# Tuning a minibinder against a MoaD/ThiS family protein

The starting design is a 70-residue, three-helix minibinder that lies with its first and third helices against the strands and loops of a MoaD/ThiS family protein from a Deltaproteobacteria bacterium.

Target sequence: MPVVTLRYFATLRESRGVESEPFTVAEGETAASVYAKLFPREHAGGLRVAFAVNRSYVPPGEVLVEGDELCFLPPLGGG

Starting binder: SNLTKRDGEDYRIMLNILANRGRGAPPVSEDADVDEIIRAARERFKDDPDAEFWASMISQYAAVVKAILQ

Folding the sequences together gives this model.
């Protein structure tokens, strides 16, 4: 099963408590499906994030492979 | 909510990511002028079906970067 690195920014970094961590994905798992697993409340609440793989924007359906770095790019949080 | 220099660096990185074309494309230089990064990100998404969403997100990121990093 592919192992990727997850990278968090801004409010997601604060929520996770780390800047990055390894994560094992299922074959065929996508950027969006990993987001939904890790941030189920945010996802259900409609918090739309952009995704990057290896520091380049990718669409939500991008399939992850061994060694990818997946970044989650949240909108600016407001009070 | 107070923004830190760390927050500004995060938003600059994220803005640079949005300026990149996609998986496997060379990244925009880390030394690129911030205004050029903003322009590239806006250009990347100008014809996207959800262009208003992206324009808003890019503007939010740009405002934080300019407020913190000048």
């Amino acid at each position: 099963m592919p192992v990727v690195t997850l990278r968090y920014f801004a409010t997601l970094r604060e929520s996770r408590g780390v800047e990055s961590e390894p994560f094992t994905v299922a074959e065929g798992e996508t950027a969006a499906s990993v987001y939904a697993k890790l941030f189920p409340r945010e996802h259900a609440g409609g918090l739309r994030v952009a995704f990057a793989v290896n520091r380049s924007y990718v669409p939500p359906g991008e399939v992850l492979v061994e060694g990818d770095e997946l970044c989650f790019l949240p909108p600016l949080g407001g009070g | 909510s107070n923004l830190t220099k760390r927050d500004g660096e995060d938003y600059r990185i994220m803005l640079n990511i949005l300026a990149n074309r996609g998986r496997g494309a060379p990244p925009v230089s880390e030394d690129a002028d911030v205004d050029e990064i903003i322009r590239a990100a806006r250009e990347r998404f100008k014809d996207d079906p959800d262009a208003e969403f992206w324009a808003s997100m890019i503007s939010q990121y740009a405002a934080v970067v300019k407020a913190i990093l000048q």

On binder helix 1, R6 forms a salt bridge with target E19, while D7 and D10 pair with target R13. Binder I13, M14, I17 and L18 cover a hydrophobic patch around target F9 and L73. Helix 3 runs from target R48 and Y57 to the target loop of P74, P75 and L76.

All structures and outcomes here are computed, so each verdict reflects a predicted interface rather than an experiment. Each mutant is made from, and compared with, the best design so far, called the template. Replacements always refer to the binder.

## 1. D7M

D7M leaves predicted binding about the same. The aspartate pairs with target R13 but also sits near the like-charged E14, whereas methionine makes no lasting contact. Losing an attraction and a repulsion together may even out.

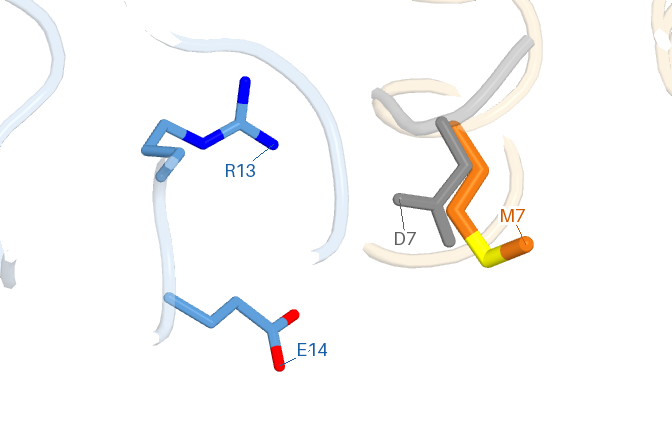
D7M beside target R13 and E14, with the old side chain in gray, the new one in orange and target residues in blue. Here and below, any dashes link polar atoms that lie close in one sampled model; the description keeps to bonds found in a majority of the models.

## 2. I13E

The calculation is indifferent to I13E. Glutamate still rests against target F9, as isoleucine does, and adds salt bridges to target R7 and R55. The cost of partly burying a charge may offset these gains. The template keeps isoleucine.

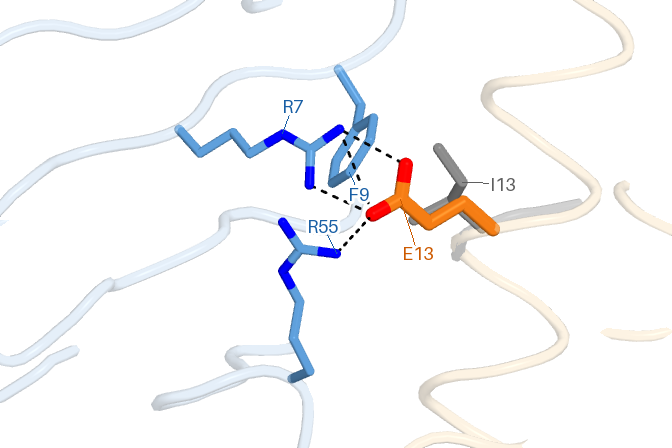
I13E with target R7, F9 and R55.

## 3. M14K and R44Q

This mutant is predicted to bind worse. Lysine keeps methionine's contacts with target F9 and L73, but binder Y11 and I13 lose packing nearby. Binder position 44 stays clear of the target. A charge on the hydrophobic patch is a plausible cause, although neither replacement is tested alone.

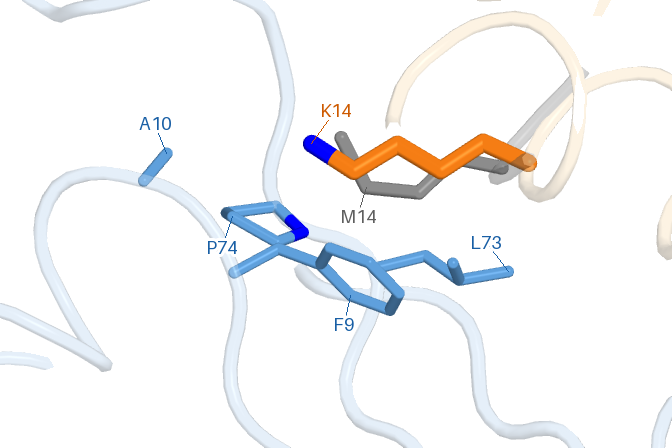
M14K among target F9, A10, L73 and P74.

## 4. I13E and M57F

With I13E and M57F together, the modelled interface deteriorates. Phenylalanine adds target P74 to methionine's contact with P75, while binder E13 pairs with target R55 but leaves F9. Since I13E alone is neutral on this template, suspicion falls on the rigid ring, which may disturb how the binder sits.

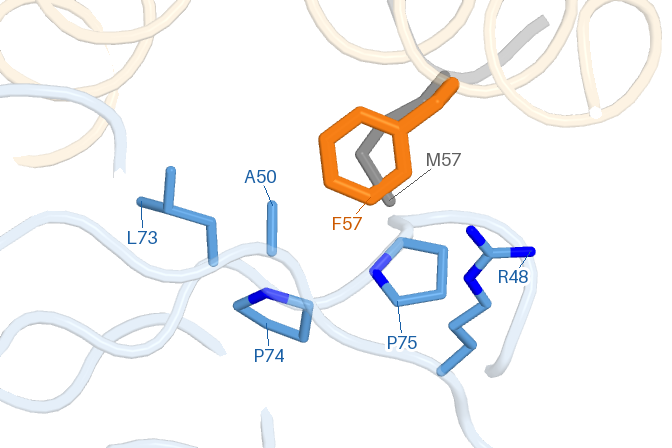
M57F with target R48, A50, L73, P74 and P75.

## 5. A25V

A25V is expected to have little effect on affinity. This loop alanine only grazes target S56, and valine finds no consistent partner, suggesting a peripheral position. The starting design remains the template.

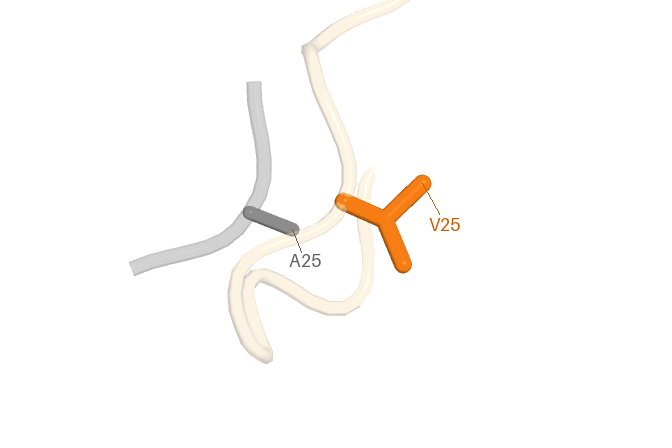
A25V, with the old binder overlaid on the new pose and no target residue near enough to draw.

## 6. W54L

The modelled interface improves with W54L, and this mutant becomes the template. Leucine keeps tryptophan's contact with target Y57 but gives up target A50. Binder F53 now reaches target V49 and A50, and binder L18 meets target Y57. The smaller side chain may let its neighbours settle more closely.

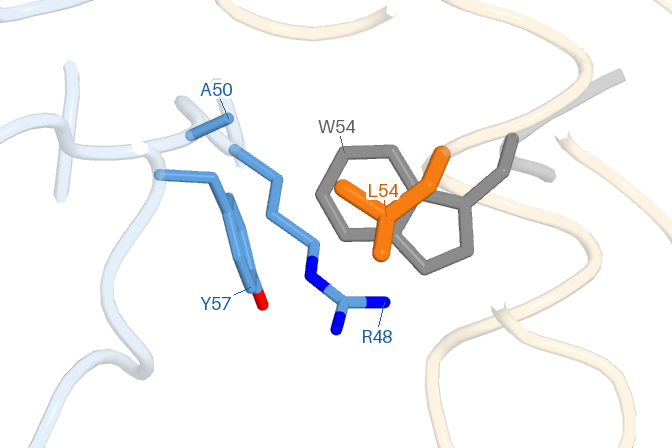
W54L beside target R48, A50 and Y57.

## 7. M14Q and F53W

Predicted binding holds level, and the pair is not kept. Glutamine preserves methionine's contacts with target F9 and L73, and tryptophan covers target R48, V49 and A50 as phenylalanine does. Binder position 14 thus seems to tolerate an uncharged polar residue, at least in this combination.

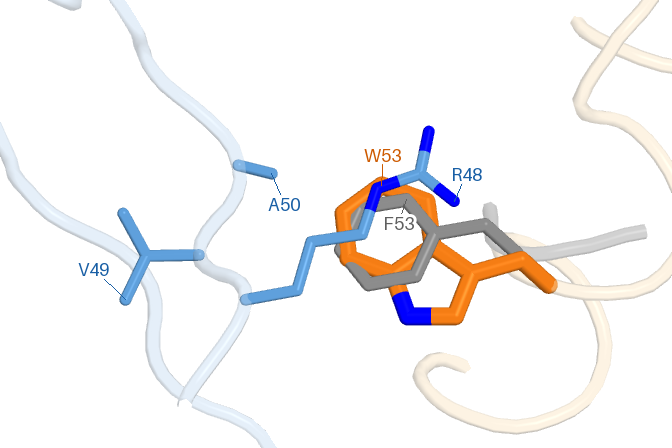
F53W against target R48, V49 and A50.

## 8. Y61N

Y61N is predicted to diminish binding sharply. The tyrosine lies against target P74 and hydrogen-bonds to the backbone of target L73 and P74. With asparagine, the binder cannot be placed reliably, so its new contacts are unknown. The short amide probably lacks both the reach and the packing surface of the ring.

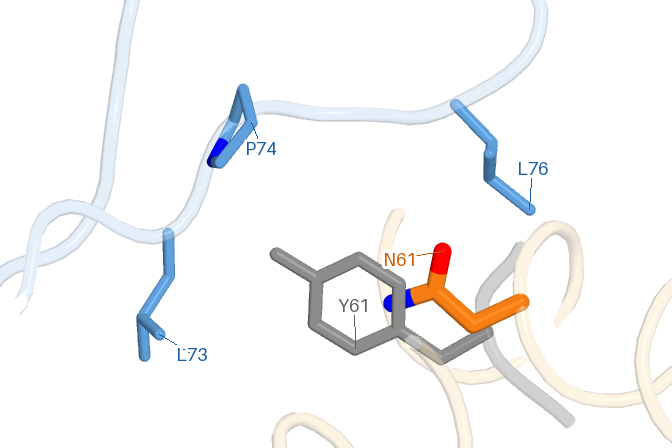
Y61N with target L73, P74 and L76.

## 9. F53D

F53D is neither favored nor disfavored, so the template keeps phenylalanine. Packing across target R48, V49 and A50 gives way to a salt bridge with R48. Arginine offers both a hydrocarbon stem and a charged tip, and the two ways of engaging this site appear comparable.

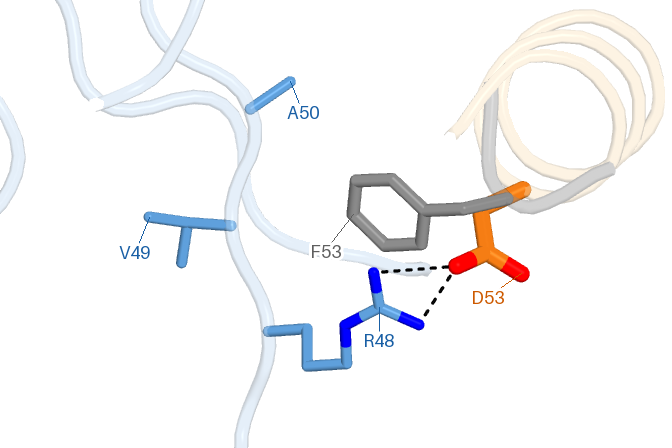
F53D beside target R48, V49 and A50.

## 10. M57R and A63R

This pair is predicted to boost binding, and both replacements enter the template. Like methionine, binder R57 lies along target P74 and P75, but it also hydrogen-bonds to the backbone of target R48 and L73. Arginine suits such a site because its long, flexible chain can deliver donors to backbone carbonyls. Binder position 63 has no lasting contact before or after, so M57R is the likelier contributor, though no mutant isolates it.

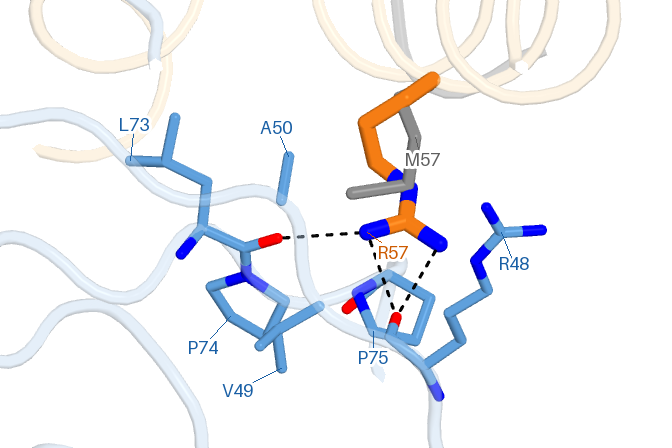
M57R among target R48, V49, A50, L73, P74 and P75.

## 11. I13F and A55L

The calculation strongly disfavors this mutant. Where isoleucine touches only target F9, phenylalanine also meets R7, R55 and C71, and the whole binder shifts, separating its Y11 from target L76. Binder position 55 remains off the interface. The ring may act as a wedge, or leucine may disturb the binder's own packing.

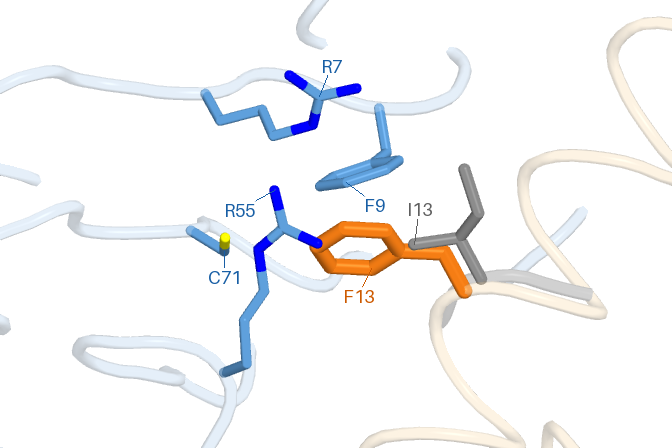
I13F with target R7, F9, R55 and C71.

## 12. D50Y and L54D

Together these replacements are expected to reduce affinity greatly. Binder position 50 trades its salt bridge with target R48 for packing against target Y57, while position 54 loses its hold on that same ring. Removing a charge pair and putting a carboxylate at a hydrophobic site could both contribute.

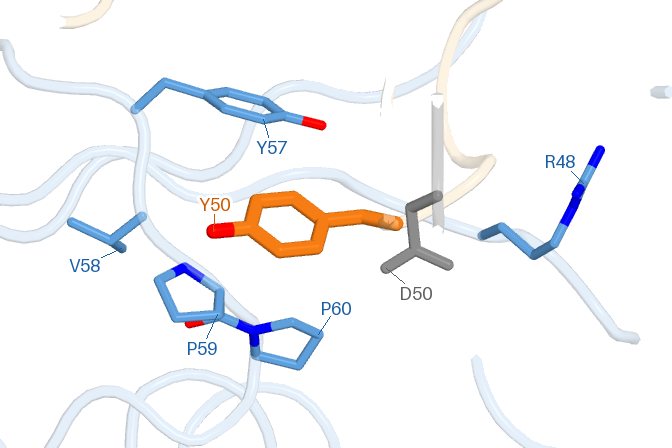
D50Y with target R48, Y57, V58, P59 and P60.

## 13. Y11E and R57I

Here the modelled interface deteriorates severely. Glutamate loses tyrosine's contact with target L76. Isoleucine touches target A50 and P75 but cannot reproduce arginine's hydrogen bonds, and the binder moves on the target. Either loss could account for the decline.

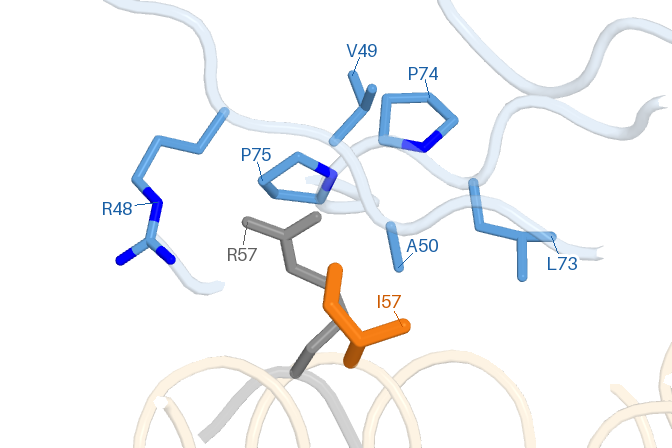
R57I among target R48, V49, A50, L73, P74 and P75.

## 14. D48I and L54Y

This mutant is predicted to bind about as well as the template, which stays unchanged. Binder I48 packs against target Y57, which aspartate only brushes. Binder Y54 keeps leucine's contact with that ring, adds a hydrogen bond to it and reaches target A50. Meanwhile binder L18 loses both of those partners, so the larger residue may simply take over its neighbour's role.

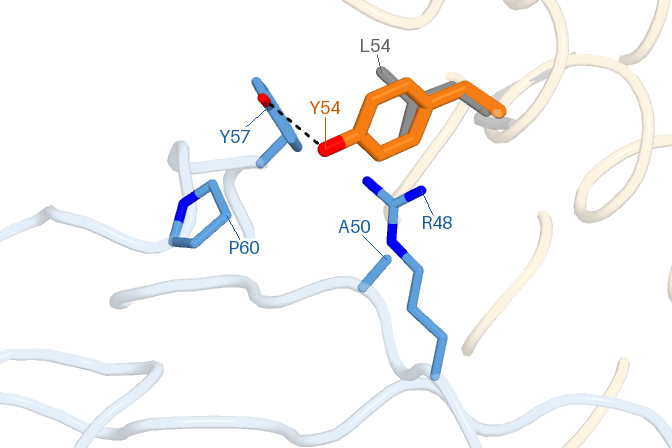
L54Y with target R48, A50, Y57 and P60.

## 15. R6M and F53L

R6M with F53L is disfavored by the calculation. Methionine loses arginine's contacts, including the salt bridge to target E19, and leucine retains target R48 but not V49 or A50. F53D gives up that packing without penalty, though it gains a salt bridge in return, so the cost here cannot be assigned to one replacement.

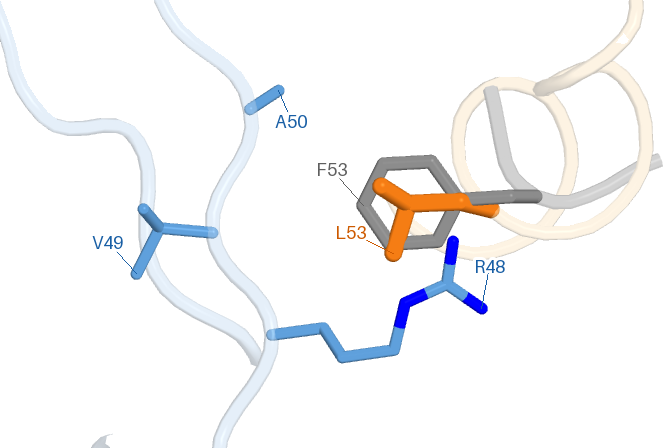
F53L beside target R48, V49 and A50.

## 16. I13E and Q60E

The combination is expected to enhance affinity and becomes the template. Binder E13 keeps the contact with target F9 and adds salt bridges to R7 and R55, while binder I17 also reaches F9. Binder E60, like glutamine, touches target L76 and hydrogen-bonds to its backbone. I13E alone is neutral on the starting design, so the gain may depend on Q60E or on the intervening replacements; the contacts do not settle which.

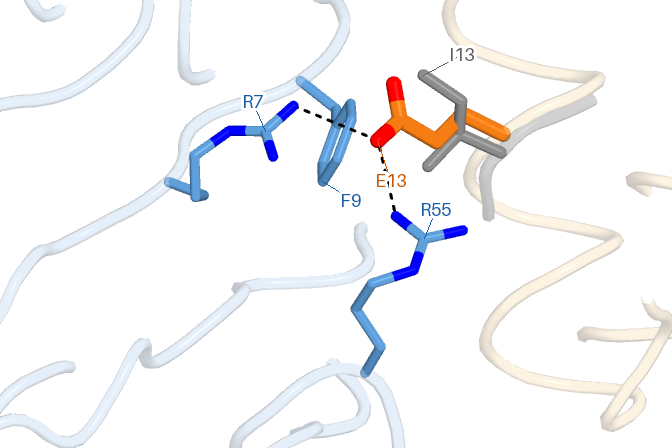
I13E near target R7, F9 and R55.

## 17. D48H and R57D

This mutant is predicted to bind far worse and is not kept. Histidine turns a glancing contact with target Y57 into packing and a hydrogen bond. Binder D57 loses arginine's bonds to the target backbone and pairs with target R48, which loses its bridge to binder D50. A carboxylate cannot donate to backbone carbonyls, a likely explanation, although D48H may share the cost.

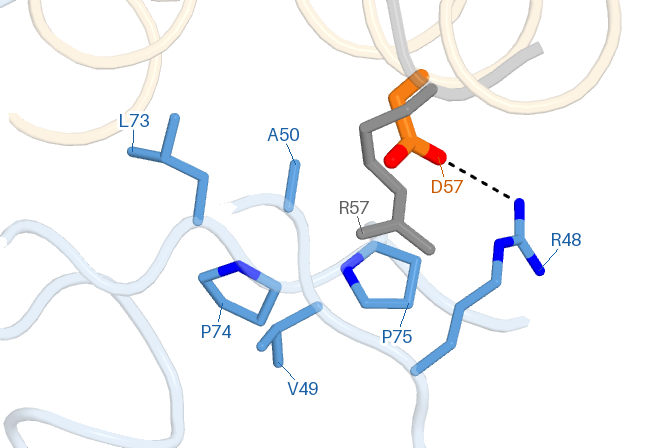
R57D among target R48, V49, A50, L73, P74 and P75.

## What this target wants from a binder

The best design overall is mutant 16, carrying I13E, W54L, M57R, Q60E and A63R. Its interface is modelled with confidence, and it is predicted to bind far better than the starting design.

Final binder: SNLTKRDGEDYREMLNILANRGRGAPPVSEDADVDEIIRAARERFKDDPDAEFLASRISEYARVVKAILQ

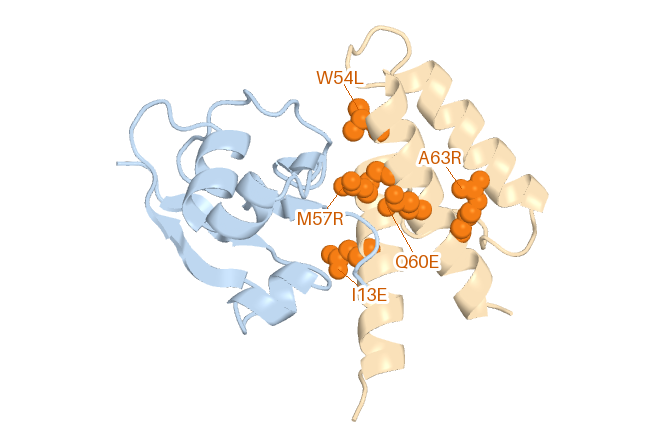
The final complex, with the target in pale blue, the binder in pale orange and side chains that differ from the start as orange spheres.

The predictions favor long side chains that both pack against the target's L73 to L76 stretch and hydrogen-bond to its backbone, especially binder R57 and Y61. Binder Y11, E60 and V64 surround target L76, while binder M14, I17 and L18 cover the patch at target F9 and L73. At binder position 54, beside target Y57, leucine is favored over tryptophan, and tyrosine appears tolerated. Binder position 53 accepts an aromatic ring or aspartate.

Around this core, the favored design matches charges: binder D10 with target R13, binder E13 with target R7 and R55, binder D50 with target R48, and binder R6 with target E19.

The calculations argue most directly against shortening binder Y61 to asparagine. Less conclusively, because the replacements come in pairs, they disfavor phenylalanine, isoleucine or aspartate at binder position 57, phenylalanine at 13, and the charges introduced by Y11E, M14K and L54D.